A phenylalanine sits in a loop of dimethylamine corrinoid protein 3, just ahead of a helix bearing leucine, proline and isoleucine. This largely hydrophobic stretch, together with a nearby histidine-containing loop, forms the site for a 94-residue minibinder. Every structure and outcome here is computed, and nothing about binding has been measured.

Target sequence: MSKEEILKELREGVLNYDEERVKKAAMRALEEGIDPFLAIKEGLTPAINEIGKKFERMEIFLPQLTIAAKAMEAGVAILEPALDKSQGEKVKLGKVVIGTVQGDIHSIGKNIVATMLRAAGFEVIDLGVDVAVDKFLEAAERAKADIIAASALMSFTKVMQRDLVEYLKSVGARDKYKLMVGGGPVNEEWAREIGADGYAEDAIKAVKVAKELLGLK

Starting binder: MRELTEEQKKLVEVIKEEFAELPEEEVERFKEILEEKGVTEEQIPEIAAMQLDGLLKFSDSQVKYIREKVESGEFSEDDSFVVKFLIKVREELQ

In silico complex, binder last:
């Protein structure tokens, strides 16, 4: 297979929600000596960005976005270990620590945000779900993160986003990080009330907000 | 304003038929959710057809995965309603 055919297979796999096709094309890219950075940048990234545009236009909805993001992540998992570290570092927009707050085990929205941020050029440290406020800070310090992103999908767990803000203030760390919040019950008024730096209603807007928080664009 | 494929045009008619057969309150809720997102009433059958077309391309295991996520509360109440509505339509076409 030519390089162009492999890149097409990566794009078509994501666009058609075909995780196995993406994995095969990613493995084939490594076998043929294709630069894994190129495979991500010109294969996977254009496809997930088109998925994002379709979602914004209402042409697809959450199931398609979820499955496309899952397919993209599977390709990245194969390609990322083979990246040349020096080249990968030159294109990173910033570092984001992301997690779902303590008491909350919802992961789909958070995973989509992480995928879209990576596709946009952010380095993402994903803490998973049920994350205590001190673990957000611990990871952010270790990674020297620029942004902490906290997701909550229940009305009673969103209060942990306020607890995160208060914890950061109590230990003198609040001004070290931009804080972005999201999730179904979270809105701009809540973000303002708790003193977060930004709010994103969906994964596409999360990328825009992250760029704005770092003064990019 | 994107043009529908011929397959999607057929799905517009399927959506309209389902709207006529389903309980009125369920159809109204589906329409209201889309209208809150900025879809005009005239656009609803076309938008629903494009979303259904996407679901028809899913394998049964992908639909099962999505249904499980709806049941576990991974989507908002409104998004869960829309997903369940369109999965129901998909299953009736099989």
């Amino acid at each position: 297979m030519s390089k162009e055919e492999i890149l097409k297979e990566l794009r078509e796999g994501v666009l058609n929600y075909d995780e196995e096709r993406v994995k095969k094309a990613a493995m084939r890219a490594l076998e043929e000596g294709i630069d894994p950075f190129l495979a991500i940048k010109e294969g996977l990234t254009p496809a997930i960005n088109e998925i994002g545009k379709k979602f914004e236009r209402m042409e697809i909805f959450l199931p398609q976005l979820t499955i496309a993001a899952k397919a993209m992540e599977a390709g990245v998992a194969i390609l990322e270990p083979a990246l040349d570290k020096s080249q990968g570092e030159k294109v990173k927009l910033g570092k984001v620590v992301i997690g779902t707050v303590q008491g909350d085990i919802h992961s789909i929205g958070k995973n989509i945000v992480a995928t879209m941020l990576r596709a946009a050029g952010f380095e993402v440290i994903d803490l998973g779900v049920d994350v205590a406020v001190d673990k957000f800070l611990e990871a952010a310090e270790r990674a020297k993160a620029d942004i902490i992103a906290a997701s909550a999908l229940m009305s009673f767990t969103k209060v942990m986003q306020r607890d995160l803000v208060e914890y950061l203030k109590s230990v003198g760390a609040r001004d070290k990080y931009k804080l972005m919040v999201g999730g179904g019950p979270v809105n701009e008024e809540w973000a303002r009330e708790i003193g977060a730096d930004g709010y994103a209603e969906d994964a596409i807007k999360a990328v825009k907000v992250a760029k704005e928080l770092l003064g990019l664009k | 304003m994107r043009e529908l494929t011929e397959e999607q045009k057929k799905l517009v008619e399927v959506i309209k038929e389902e709207f006529a057969e389903l309980p009125e309150e369920e159809v109204e809720r589906f329409k209201e959710i889309l209208e809150e997102k900025g879809v005009t009433e005239e656009q609803i059958p076309e938008i629903a057809a494009m979303q259904l077309d996407g679901l028809l391309k899913f394998s049964d295991s992908q639909v099962k995965y999505i249904r499980e996520k709806v049941e576990s509360g991974e989507f908002s109440e409104d998004d869960s309603f829309v997903v369940k509505f369109l999965i129901k339509v998909r299953e009736e076409l099989q």

Each variant is made from the best design so far, called the parent sequence, and compared with it.

## Positions 2 and 51

Q: Binder Arg2 lies near the like-charged target Arg57, while binder Gln51 touches target Ile60 and Phe61 and makes a backbone hydrogen bond to Gln64. What follows from mutating Arg2 to Glu and Gln51 to Trp?

A: Predicted binding is stronger, and this variant becomes the parent sequence. Trp51 lies against target Met58, Ile60 and Phe61 and hydrogen-bonds to the backbones of the first two. Glu2 touches target Glu59, exchanging one like-charged neighbour for another. The indole, with its broad face and NH donor, seems the likelier contributor, though neither mutation is tested alone.

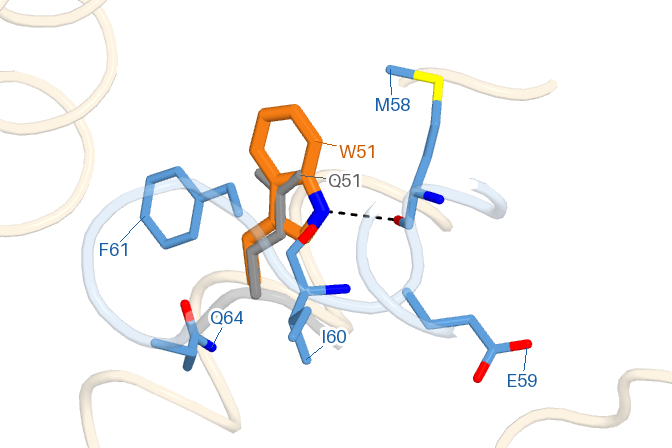
Gln51 to Trp beside target Met58, Ile60 and Phe61, with the old side chain gray, the new one orange and target residues blue. These views use one predicted model apiece and draw its polar contacts as dashes; a bond that most other predictions lack is treated as absent in the text.

## Position 74

Q: Binder Glu74 hydrogen-bonds to the backbone of target Ser107 and touches Ile108. Does shortening it, Glu74 to Asp, matter?

A: The variant scores level with the parent sequence, which stays. Asp74 only grazes target Ile105, suggesting that the lost contacts contribute little in this background.

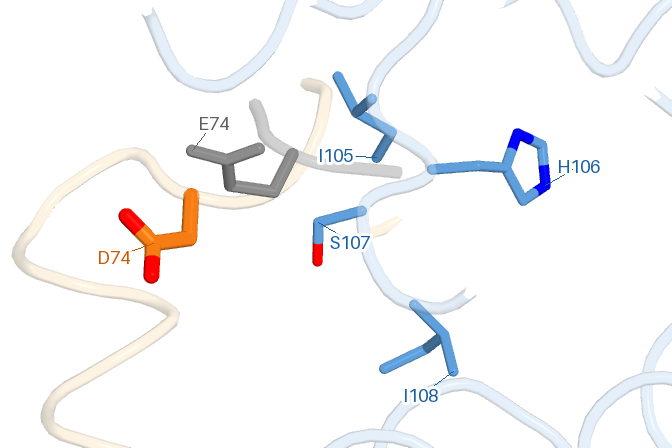
Glu74 to Asp near target Ile105, Ser107 and Ile108.

## Position 50

Q: Binder Met50 rests against target Glu59. What does Met50 to Phe do?

A: Predicted binding is about the same, so methionine remains. The ring merely brushes target Glu59 and Gln64, polar residues that probably offer it little to bury.

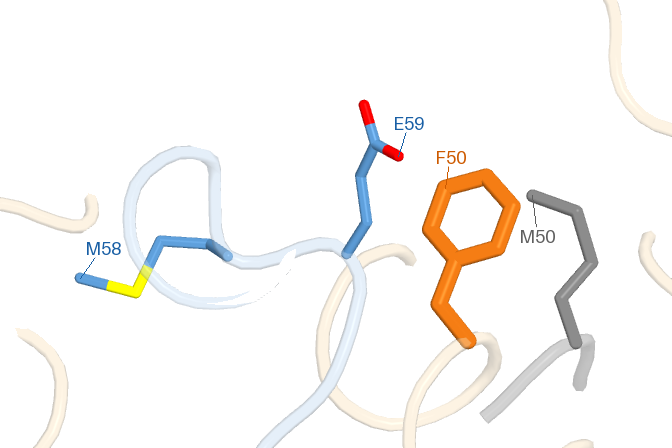
Met50 to Phe beside target Met58 and Glu59.

## Positions 37 and 74

Q: Binder Lys37 touches target Met58, and binder Glu74 meets target Ser107 and Ile108. How does Lys37 to Gly with Glu74 to Val fare?

A: It scores much like the parent sequence, and neither mutation is kept. Gly37 has no lasting target contact, and Val74 just reaches target His106. Neither original side chain appears essential here.

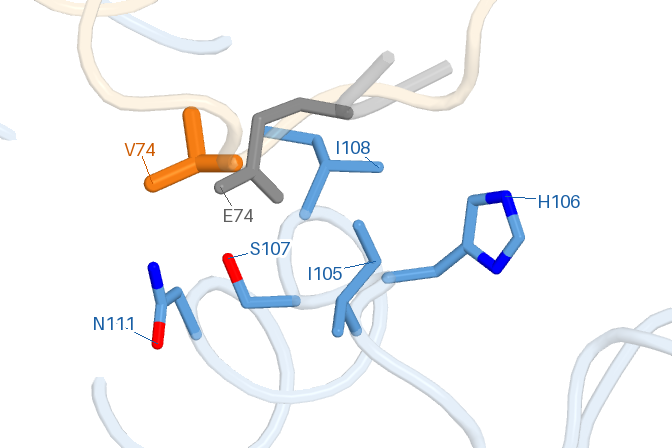
Glu74 to Val near target His106, Ser107 and Ile108.

## Position 37

Q: What if the binder's contact with target Met58 changes through Lys37 to Ile alone?

A: Predicted binding holds steady, and lysine stays. Ile37 also touches target Met58, so its branched hydrocarbon may simply stand in for the nonpolar stem of lysine.

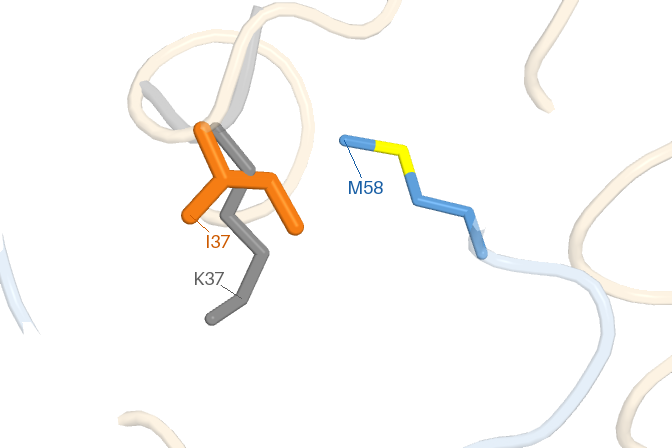
Lys37 to Ile beside target Met58, with the old binder laid onto the new pose.

## Positions 39 and 58

Q: Binder Val39 touches target Met58, while binder Phe58 lies against target Tyr17, Pro63, Gln64 and Ile67. What comes of Val39 to Trp with Phe58 to Gln?

A: The variant scores far below the parent sequence and is dropped. It cannot be placed reliably on the target, so its contacts are unknown. Polar glutamine may cover target Pro63 and Ile67 poorly, tryptophan may crowd valine's space, or both.

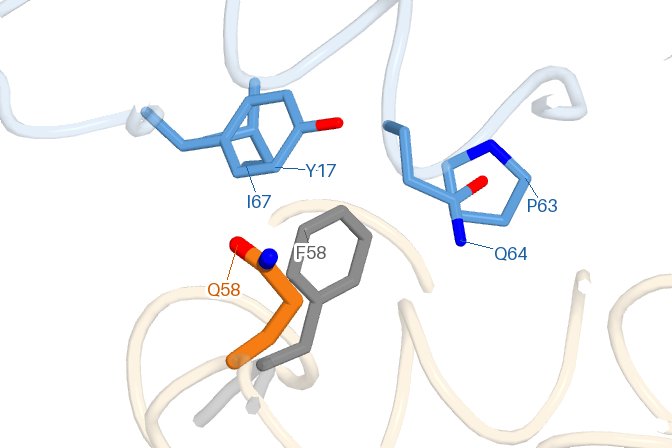
Binder Phe58 to Gln with target Tyr17, Pro63, Gln64 and Ile67.

## Positions 39, 55 and 75

Q: Binder Val39, Leu55 and Phe75 touch target Met58, Pro63 and Leu62, respectively. What happens with Val39 to Ala, Leu55 to Arg and Phe75 to Ser?

A: Predicted binding is far weaker, and the parent sequence stands. No dependable arrangement of the complex emerges. Shrinking two hydrophobic side chains and putting a charge on a third plausibly strips cover from the target's nonpolar surface, but their effects cannot be separated.

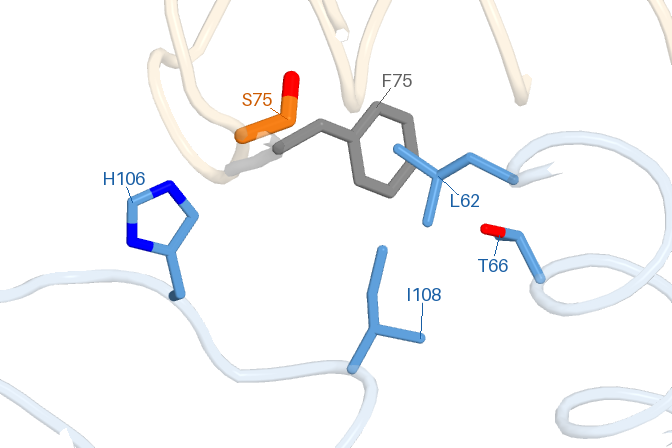
Phe75 to Ser with target Leu62, Thr66, His106 and Ile108.

## Positions 58, 72 and 83

Q: Binder Phe58 meets target Tyr17, Pro63, Gln64 and Ile67, binder Ser72 has no consistent contact, and binder Val83 touches target Phe61 and Pro63. How do Phe58 to Met, Ser72 to Ala and Val83 to Ile fare together?

A: This variant scores above the parent sequence, and all three mutations carry forward. Binder Met58 still covers target Pro63 and Ile67, the backbone of Ala72 hydrogen-bonds to target His106, and Ile83 keeps valine's partners. Alanine may steady its helix and isoleucine may fill space better, but no single mutation can take the credit.

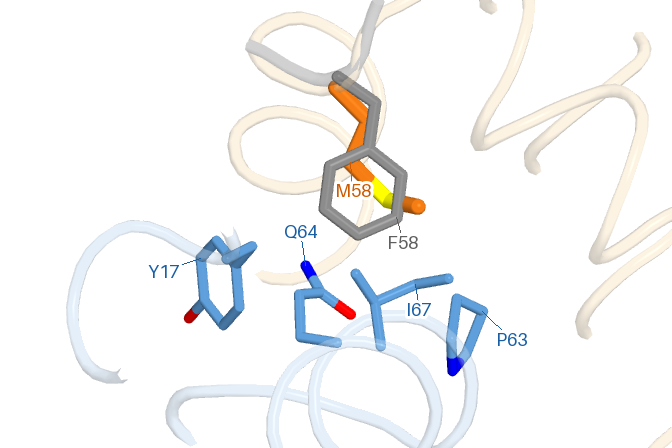
Binder Phe58 to Met with target Tyr17, Pro63, Gln64 and Ile67.

## Positions 65 and 86

Q: Binder Tyr65 lies against target Ile67 and Lys70, and binder Leu86 skims target Phe61. What is the effect of Tyr65 to Glu with Leu86 to Met?

A: Predicted binding is weaker, so both are discarded. Glu65 forms a salt bridge with target Lys70 and Met86 settles against target Phe61. However, binder positions 65 and 58 both lose target Ile67, and Ala72 loses its hydrogen bond. The new contacts, including several elsewhere, may not repay the lost hydrophobic cover.

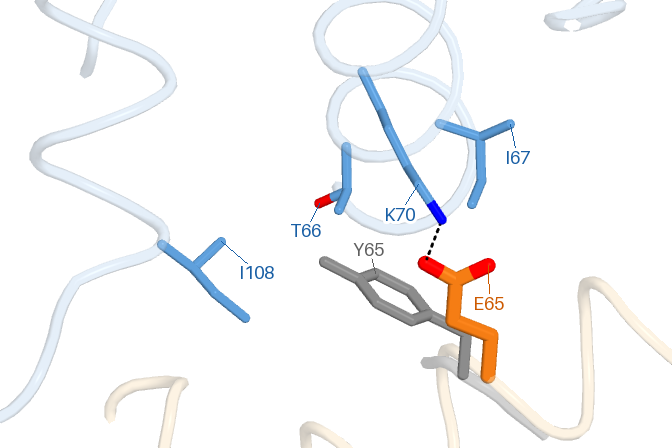
Tyr65 to Glu beside target Ile67 and Lys70.

## Position 69

Q: Binder Lys69 touches target Ile108. What does Lys69 to Leu change?

A: With this single mutation, predicted binding is stronger, and it joins the parent sequence. Leu69 touches the same isoleucine, which probably prefers an uncharged, hydrophobic neighbour. Elsewhere, binder Met58 gains contact with target Gln64, and binder Phe75 loses target Ile108.

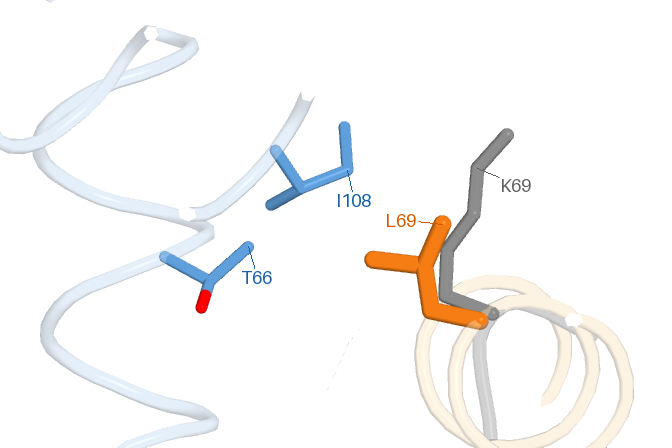
Lys69 to Leu beside target Thr66 and Ile108.

## Positions 72 and 74

Q: The backbone of binder Ala72 bonds to target His106. Binder Glu74 now touches target His106 and Ile108 and hydrogen-bonds to the backbones of Ser107 and Ile108. What about Ala72 to Ser with Glu74 to Phe?

A: The pair scores far below the parent sequence and is not kept. Ser72 retains the backbone bond, while Phe74 lies against target Ile108, Gly109 and Leu153 without glutamate's hydrogen bonds. Since aspartate and valine are tolerated in an earlier parent sequence, the ring's bulk may be the trouble, or those bonds may matter more now. Serine could also contribute.

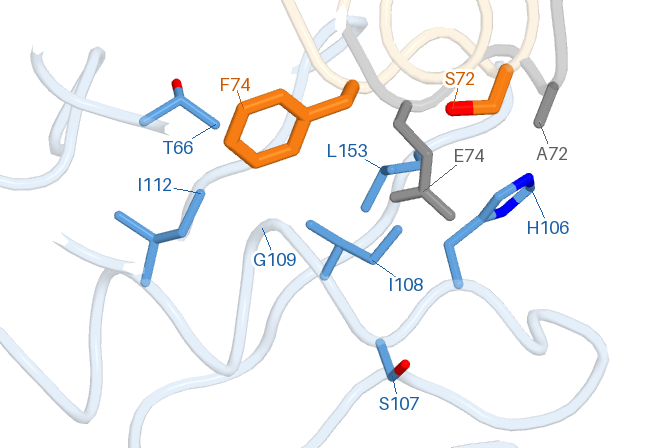
Glu74 to Phe and Ala72 to Ser near target His106, Ser107, Ile108, Gly109 and Leu153.

## Positions 44 and 55

Q: Binder Ile44 makes no regular target contact, and binder Leu55 touches target Pro63. Do Ile44 to Val and Leu55 to Met make a difference?

A: Predicted binding is essentially unchanged, and the parent sequence stays. Val44 likewise lacks a steady partner, and Met55 meets target Pro63, apparently serving as well as the similarly nonpolar leucine.

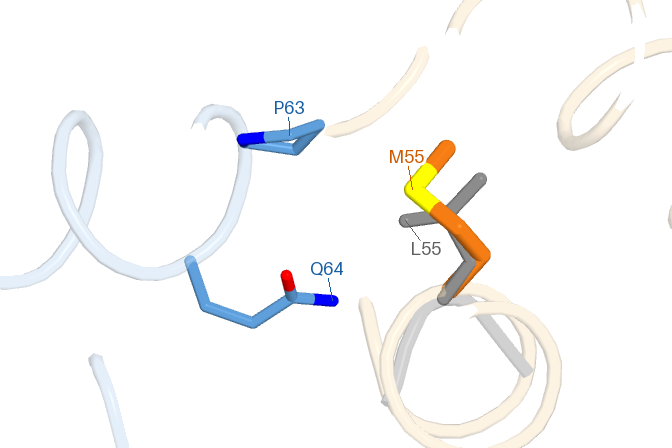
Leu55 to Met beside target Pro63 and Gln64.

## Positions 2, 55 and 87

Q: Binder Glu2 and Ile87 have no persistent target contact in this parent sequence, while Leu55 meets target Pro63. Where do Glu2 to Lys, Leu55 to Tyr and Ile87 to Met lead?

A: They score about even with the parent sequence, and none is retained. Lys2 touches target Glu59, Tyr55 keeps target Pro63, and Met87 gains no stable contact. Binder Met58 and Tyr65 lose target Gln64 and Ile67, respectively, so small gains and losses may cancel.

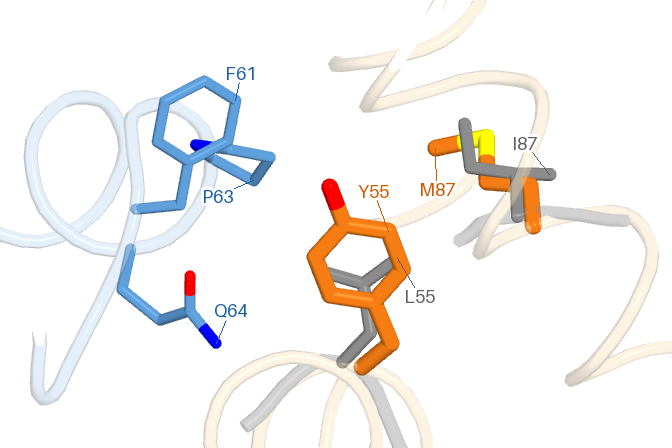
Leu55 to Tyr and Ile87 to Met with target Phe61, Pro63 and Gln64.

## Position 47

Q: Binder Ile47 rests on target Met58. What results from Ile47 to Val?

A: Predicted binding hardly moves, and isoleucine remains. The shorter Val47 only brushes that methionine, suggesting that close contact here adds little.

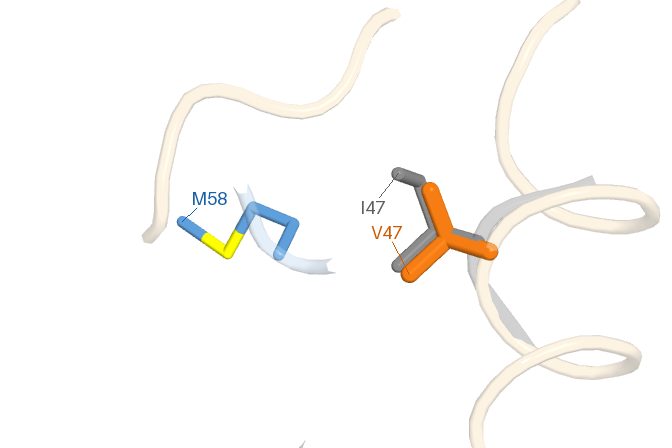
Ile47 to Val beside target Met58.

## Positions 74 and 82

Q: Binder Glu74 touches target His106 and Ile108 and bonds to the Ser107 and Ile108 backbones, while binder Val82 meets target Phe61. How does Glu74 to Arg with Val82 to Ala compare?

A: Predicted binding is far weaker, and neither mutation is kept. Arg74 hydrogen-bonds to the target Ile105 backbone, pairs backbone to backbone with Ser107 and touches Ile108. Ala82 still reaches target Phe61, but binder Lys37 no longer does, and binder Ala72 loses its bond to His106. A long, positive side chain may suit this loop poorly, and alanine may cover Phe61 less fully.

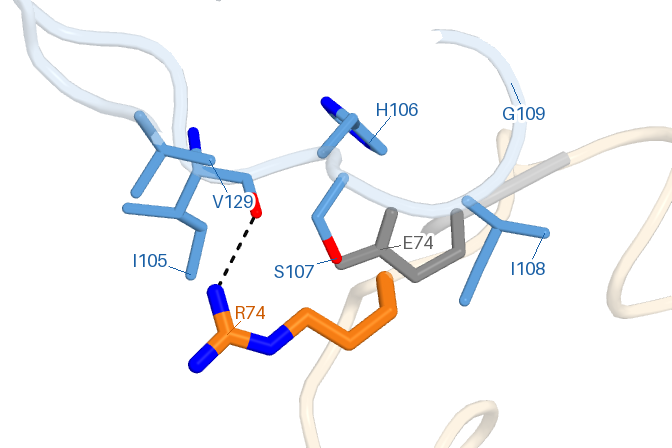
Glu74 to Arg near target Ile105, His106, Ser107 and Ile108.

## The resulting design

The best design is the variant that introduces Lys69 to Leu, and it scores far above the start. It also carries Arg2 to Glu, Gln51 to Trp, Phe58 to Met, Ser72 to Ala and Val83 to Ile.

Final binder: MEELTEEQKKLVEVIKEEFAELPEEEVERFKEILEEKGVTEEQIPEIAAMWLDGLLKMSDSQVKYIRELVEAGEFSEDDSFVIKFLIKVREELQ

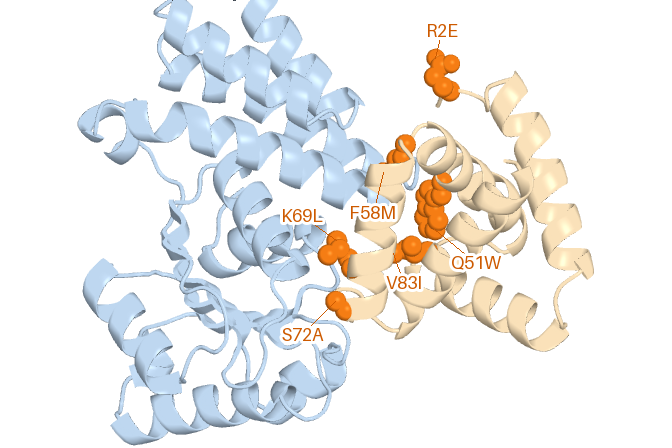
The whole final complex, with the target pale blue, the binder pale orange and side chains that differ from the start as orange spheres.

The predictions favor broad hydrophobic cover of the target from Met58 to Ile67. Binder Trp51, Val82 and Ile83 surround target Phe61, with tryptophan also bonding to the loop's backbone. Binder Leu55, Met58, Tyr65 and Ile66 cover target Pro63 and Ile67, while binder Val39 and Phe75 meet target Met58 and Leu62. Around target His106 to Ile108, the favored binder residues are leucine at 69, alanine at 72 and a glutamate at 74 that accepts backbone hydrogen bonds.

Binder positions 37, 47 and 50 tolerate the replacements tried, and 55 accepts methionine or tyrosine. The predictions argue against bulky or positive residues at 74 and against polar or charged replacements at 55, 58, 65 and 75. They also suggest caution in resizing Val39 or shrinking Val82, although all these warnings come from mutations made in combination.